The target is the Holliday junction nuclease RuvC from unclassified Candidatus Omnitrophota.

Target sequence: MRVLSIDVGLRVCGYVICEVFNSEIKLIKEDQIEPLSSFSLPRKLNYIFEALKRDIKIHKPKILILEKLYSHYRHPTTLGLLAQVRGTVVLLAYQNEMDFIEYSPTRIRKCFLGRGNVKSEQVRKTAENMMGRKFKSSHTADAFSLAVTFWRIKKTEKILKDDFKN

Starting minibinder sequence: NSDEQYAHVQVVDNEGKQYALLLILKGDKVKAYDIDSETGEELTVLSVEKLDDDTIRVILELPSGNILEVILKKDEDGEYEYVGEKIIN

Computed backbone of the complex, before any changes:
């Protein structure tokens, strides 16, 4: 199963493309998208759209994974802008016949780190240790944590099914 | 269903190897798994001790042979998370 996970941001979007097997997760592509701060909103949206579209066409992921967007963590204006970037990405995924999954920030941190209340620098440190390599940024490591969350949730569901056989 | 709970644990051993563990809690019993391993290997749980209504101590053996102590505590949503871990050999 090939997945695209994105850490959506106004200034930087980090993303990864991973191949997810039952036995392992493989990192296929790691990159980030940095529209200039001087771009108008439509130009920023188009810049992000076209960059992701290229890698979707090359790698043909089947699932888009995002973090849920919560209002109580954001100023209303920033929330609105983030929602527009997010909507652009979700539409692109739909146009390419991709399924869409989202996880809460707490669920991602608990699944990836074991604790929900941890700083973002710990995500990067854990991802780099897991893969034995450096990540380009905290944004790409955050995107990777989404893909790992998907992989571990699937394996957890299988184990819970087998444990029920008693 | 609703009587099963679980927690994820991240730990680094004395040699720098990182493990991702899944602990499944059902009643008084705990099962542990090396969730990232090829087969999702079940690990040996050596002891489980209820410290209070919301807190348990689990002693288990890592694939390396190291002995790990994990303290799990229920959060505000009633879900377990680990609050401490220590290799105790």
């Amino acid at each position: 199963m090939r997945v695209l996970s994105i850490d959506v941001g106004l200034r930087v979007c980090g993303y990864v493309i991973c191949e997810v097997f039952n036995s392992e997760i493989k990192l296929i592509k790691e990159d980030q998208i940095e529209p200039l701060s001087s771009f108008s909103l439509p130009r920023k949206l188009n810049y992000i759209f076209e960059a992701l579209k290229r890698d979707i066409k090359i790698h043909k992921p089947k699932i888009l994974i995002l973090e849920k967007l919560y209002s109580h963590y954001r100023h209303p204006t920033t929330l609105g802008l983030l929602a527009q970037v997010r909507g652009t990405v979700v539409l692109l995924a739909y146009q390419n016949e991709m399924d869409f999954i989202e996880y809460s920030p707490t669920r991602i941190r608990k699944c990836f780190l074991g604790r929900g209340n941890v700083k973002s620098e710990q995500v990067r440190k854990t991802a780099e240790n897991m893969m034995g390599r450096k990540f380009k940024s905290s944004h790409t490591a955050d995107a990777f944590s989404l893909a790992v969350t998907f992989w571990r949730i699937k394996k957890t569901e299988k184990i819970l099914k087998d444990d029920f056989k008693n | 269903n609703s009587d099963e709970q679980y927690a994820h644990v991240q730990v680094v051993d004395n040699e720098g190897k990182q493990y991702a563990l899944l602990l499944i809690l059902k009643g008084d019993k705990v099962k542990a798994y090396d969730i990232d391993s090829e087969t999702g290997e079940e690990l040996t749980v050596l002891s489980v001790e209820k410290l209070d209504d919301d807190t348990i101590r689990v002693i288990l053996e890592l694939p390396s042979g190291n002995i790990l102590e994990v303290i799990l505590k229920k959060d505000e949503d009633g879900e377990y998370e680990y609050v401490g871990e220590k290799i105790i050999n």

Every structure and every effect on binding described here is a computed prediction, not a measurement.

## Step 1: position 37

Is S to E at binder position 37 a neutral change for predicted binding?

Result: No, it is detrimental. This loop residue hydrogen bonds to target K155 through its backbone, and glutamate keeps that bond while adding nothing new. The contacts do not explain the loss. The starting design remains the reference, the best design so far, on which the next change is made.

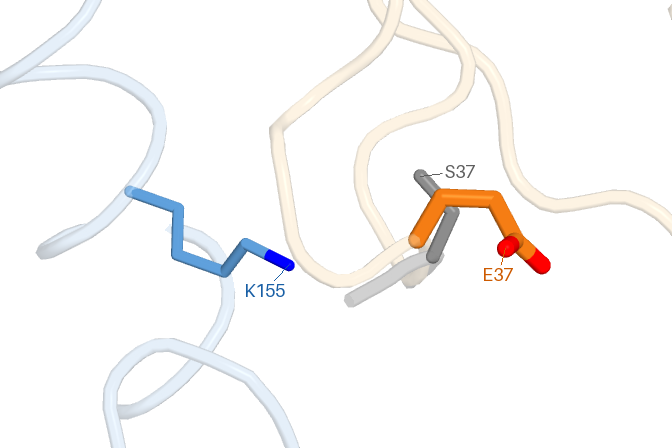
S to E at position 37 beside target K155, with the old side chain gray, the new one orange and target residues blue. In every panel, a dashed line is a polar contact in that particular model; the text follows the consensus of the predictions, so the two can differ.

## Step 2: position 8

Is the variant with H to Q at position 8 predicted to improve on the reference?

Result: No, it is a large step backward. Either side chain rests against target C111 from the binder's first strand, and binder I35 even gains contact with target T156. The histidine ring may offer a fit that flexible glutamine cannot reproduce.

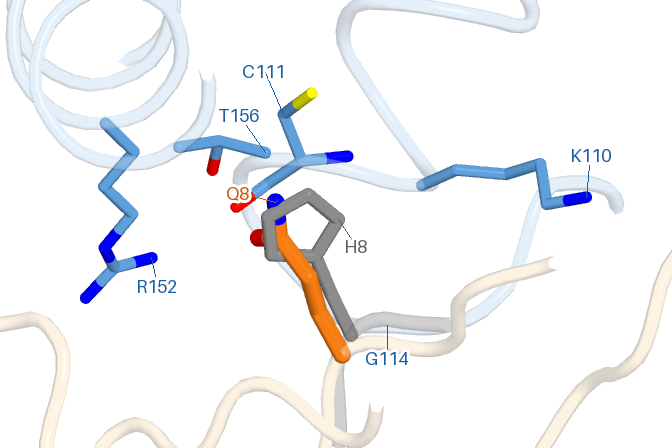
H to Q at position 8, with target K110, C111 and T156.

## Step 3: position 24

Does I to W at position 24 strengthen or weaken the modelled complex?

Result: It does neither. On the second strand, isoleucine lies against target L160, while tryptophan also reaches target F164. Elsewhere, binder K31 meets F164 too, and binder E42 comes near the like-charged target D163. Repulsion may offset the added contact, and the change is not kept.

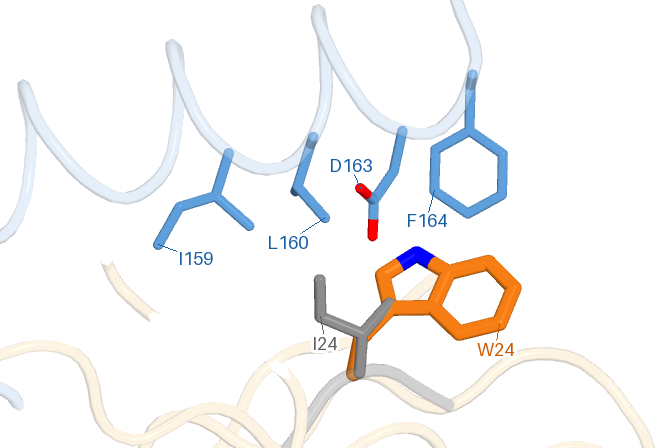
I to W at position 24, with target L160, D163 and F164.

## Step 4: position 35

As far as predicted binding goes, is I to E at position 35 neutral?

Result: No, it is highly detrimental. The loop isoleucine leans on target K155 and hydrogen bonds to it through the backbone. With glutamate, the binder cannot be placed reliably, so its new contacts are unknown. The site probably needs a nonpolar surface against the lysine's hydrocarbon stem more than an opposite charge.

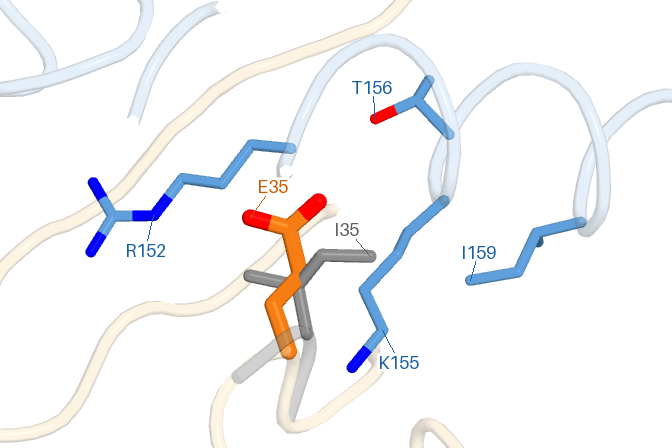
I to E at position 35, overlaid on the reference pose, with target R152, K155 and T156.

## Step 5: position 36

Is D to E at position 36 expected to be an improvement on the reference?

Result: No, it is a major setback. Both acids sit against target W151 and form a salt bridge with target R152, so the contacts alone give no reason. One possibility is that the extra methylene group strains the binder's loop as it holds the same partners.

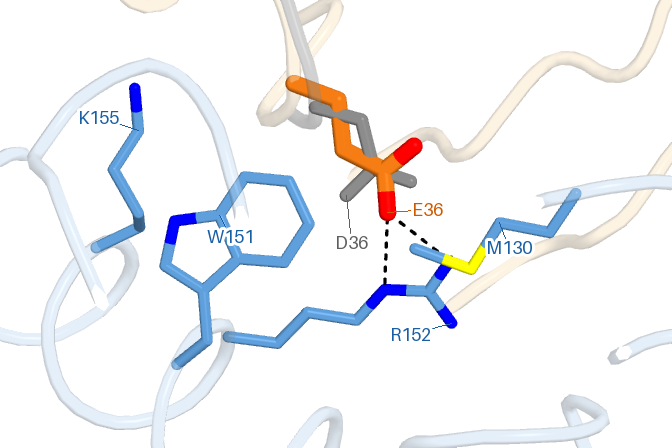
D to E at position 36, with target W151 and R152.

## Step 6: position 35

Does I to Y at position 35 make the predicted complex stronger or weaker?

Result: Much weaker. Tyrosine retains the backbone bond to target K155, lies against target R152, and hydrogen bonds to that arginine's backbone and to target T156. However, isoleucine's close fit against K155 is gone. As with glutamate, the outcome suggests that polar interactions are a poor substitute for a compact nonpolar side chain in this loop.

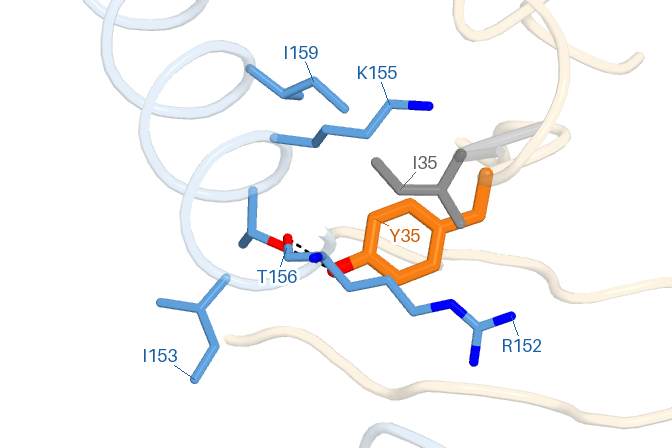
I to Y at position 35, with target R152, K155 and T156.

## Step 7: position 82

Is Y to P at position 82 neutral for computed binding?

Result: Yes, roughly neutral. On the seventh strand, tyrosine hydrogen bonds to the backbone of target L113 and lies along target G114 and R115. Proline keeps only the G114 contact and the bond from the binder's backbone to R115, while binder I35 gains contact with target T156. The aromatic ring appears dispensable, but the reference retains it.

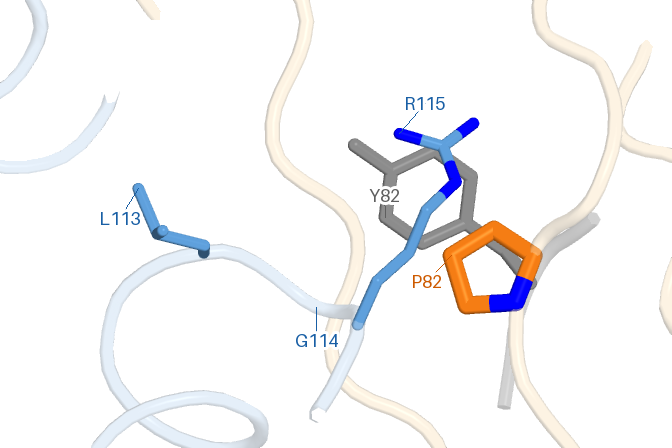
Y to P at position 82, with target L113, G114 and R115.

## Step 8: position 82

Is the variant with Y to V at position 82 predicted to outperform the reference?

Result: No, the two are roughly equal. Valine gives up tyrosine's side-chain contacts, but its backbone still bonds to target R115 and now also to the backbone of target G114. Main-chain bonding may supply much of the hold on this target loop. Tyrosine stays.

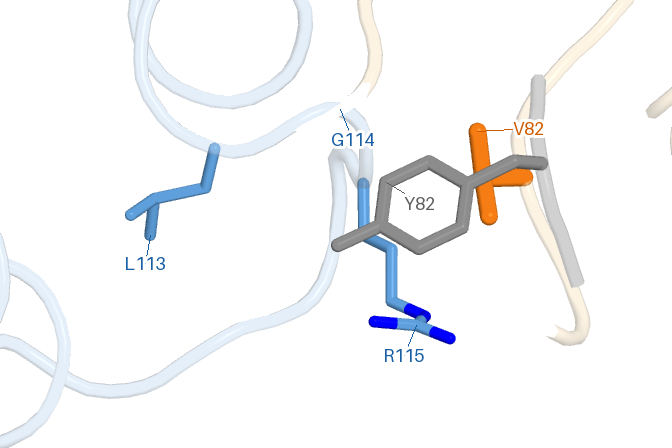
Y to V at position 82, with target L113, G114 and R115.

## Step 9: position 10

Does Q to L at position 10 strengthen or weaken the modelled complex?

Result: It strengthens it. Glutamine, on the first strand, touches target L113 and hydrogen bonds to the backbone of target F112. Leucine loses that bond but nestles against both L113 and target T126. Covering this largely nonpolar patch is probably worth more than the polar bond. This variant becomes the reference.

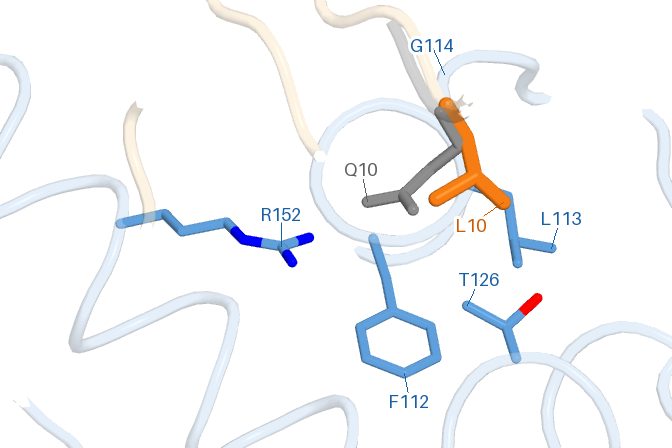
Q to L at position 10, with target F112, L113 and T126.

## Step 10: position 42

Does E to D at position 42 leave predicted binding unchanged?

Result: No, it is detrimental. The loop glutamate sits near the like-charged target D163, whereas aspartate has no consistent target partner. Elsewhere, binder Y33 loses its hydrogen bond to D163, and binder H8 loses contact with target K110. Binder Y6 meets target T156, and binder E4 meets target L160 but also approaches D163. These shifts may outweigh any relief from repulsion, and the change is dropped.

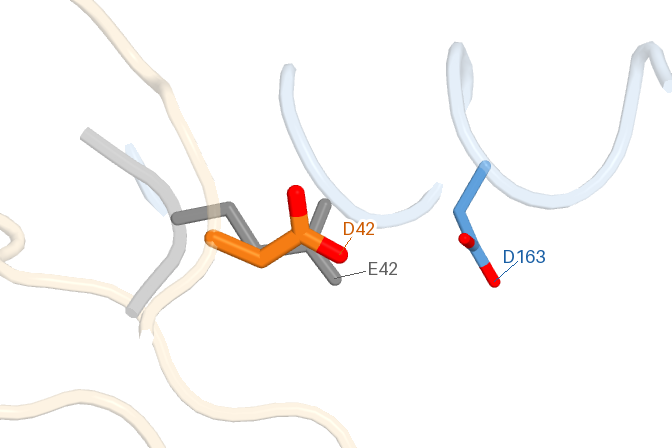
E to D at position 42, with target D163.

## Step 11: position 38

Is E to N at position 38 expected to improve on the reference?

Result: No, it comes out about level. Glutamate rests on target S23 from a binder loop, while asparagine only grazes it. Neither that contact nor the negative charge seems to contribute much, and the reference is unchanged.

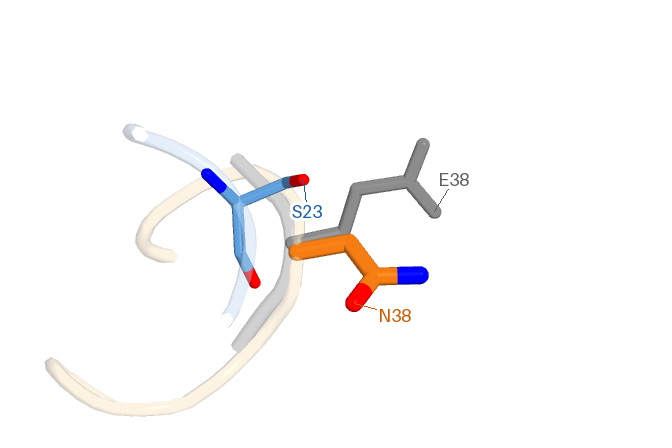
E to N at position 38, with target S23.

## Step 12: position 36

Does D to Q at position 36 tighten or loosen the predicted complex?

Result: It loosens it greatly. Glutamine still touches target W151, but the salt bridge to target R152 becomes an ordinary hydrogen bond. Among other shifts, binder Q18 and Y33 lose their hydrogen bonds to target T126 and D163, respectively. Charge probably matters here, although the glutamate result suggests that side-chain length matters too.

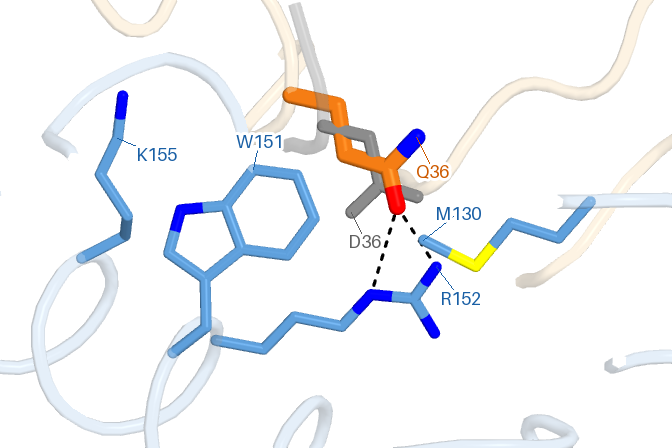
D to Q at position 36, with target W151 and R152.

## Step 13: position 82

Is Y to Q at position 82 a neutral change for modelled binding?

Result: No, it is strongly detrimental. No dependable arrangement of the complex emerges, so there is nothing to compare with tyrosine's contacts along target L113, G114 and R115. Since proline and valine are tolerated, losing the aromatic ring is an unlikely cause. A flexible polar side chain may be less able to support the backbone's position.

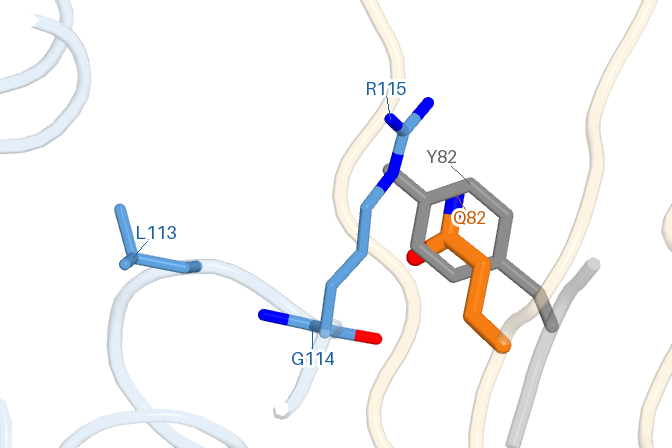
Y to Q at position 82, with target L113, G114 and R115.

## Step 14: position 22

Is the variant with L to Y at position 22 predicted to be better than the reference?

Result: No, it is roughly equal. Both residues contact target T156 from the second strand. Binder Y33 loses its bond to target D163, binder E4 nears that same acid, and binder I35 no longer rests on target K155. The site seems to accept a larger side chain without rewarding it, so leucine stays.

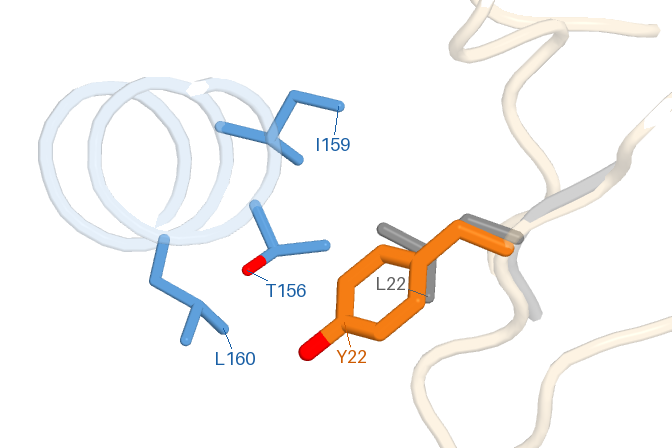
L to Y at position 22, with target T156, I159 and L160.

## Step 15: position 81

Does E to K at position 81 strengthen or weaken the computed complex?

Result: It weakens it sharply. Glutamate, on the seventh strand, only brushes target K110 and the target loop from G114 to G116. Lysine puts a positive charge near K110, and binder D75 and E79 lose their salt bridges to that residue. The bond from binder Y33 to target D163 also goes. Reversing even a lightly engaged charge can apparently disrupt the pairings around it.

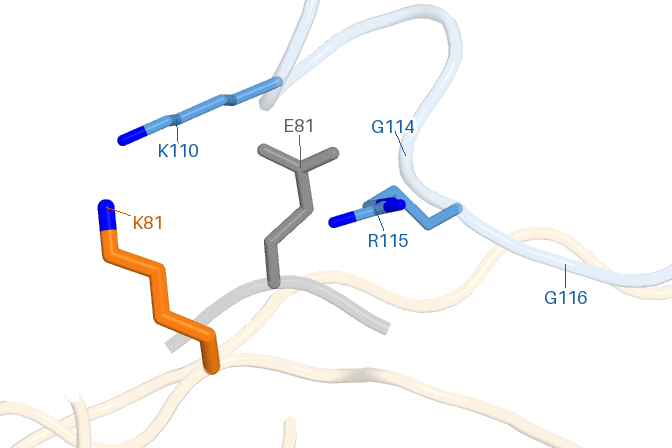
E to K at position 81, with target K110, G114, R115 and G116.

## Step 16: position 4

Is E to M at position 4 neutral as far as predicted binding goes?

Result: No, it is beneficial. From a loop near the binder's N terminus, glutamate makes only glancing contact with target L160 and F164. Methionine settles against F164, plausibly because a flexible nonpolar side chain suits an aromatic ring better than a carboxylate does. The change joins L10 in the reference.

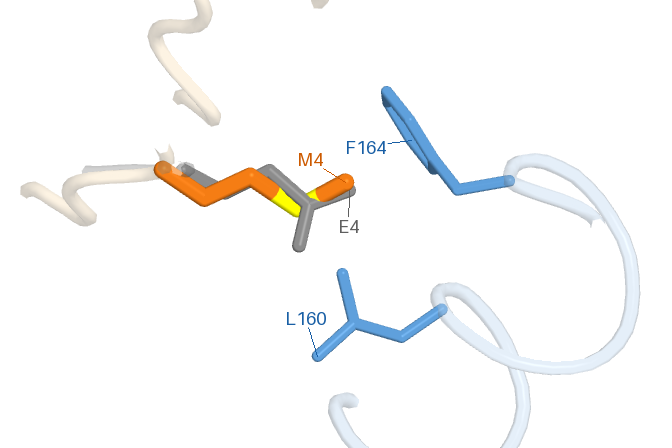
E to M at position 4, with target L160 and F164.

## Step 17: position 36

Is D to P at position 36 expected to improve on the reference?

Result: No, it falls far behind. Proline loses aspartate's contact with target W151 and its salt bridge to target R152, and merely skims target S23 and K155. Binder L10 and Q18 also lose interactions with target T126, and binder Y6 trades target L160 for a hydrogen bond to target R107. Removing this loop's anchor seems to unsettle the wider interface.

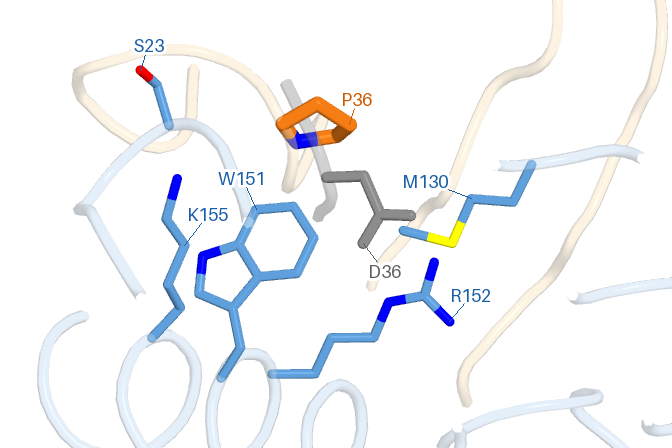
D to P at position 36, with target S23, W151, R152 and K155.

## What this target wants from a binder

The best design carries Q to L at position 10 and E to M at position 4, and its predicted binding is far better than that of the starting design.

Final sequence: NSDMQYAHVLVVDNEGKQYALLLILKGDKVKAYDIDSETGEELTVLSVEKLDDDTIRVILELPSGNILEVILKKDEDGEYEYVGEKIIN

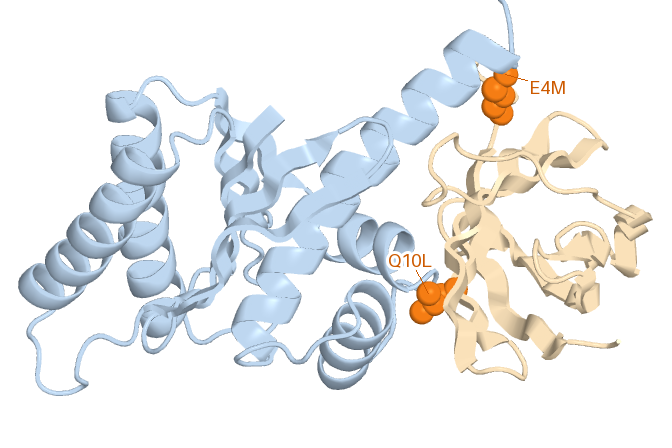
The whole final complex, with the target pale blue, the binder pale orange and the side chains that differ from the start as orange spheres.

The predictions favor nonpolar side chains facing the target's nonpolar patches: binder L10 against target L113 and T126, and binder M4 against target F164. Extra bulk at already nonpolar binder positions 22 and 24 brings no clear gain.

They also favor keeping binder I35 against target K155, and the short, acidic binder D36 against target W151 and R152. Every replacement tried at these two positions is very costly, even the conservative D to E. Binder H8, S37 and E42 each do better than the one alternative tried, whereas position 38 accepts asparagine.

Along the target loop around R115, binder position 82 can be tyrosine, proline or valine, all of which preserve the backbone bond, but glutamine is best avoided. Near target K110, the predictions favor keeping the binder's surface acidic and avoiding a positive charge at position 81.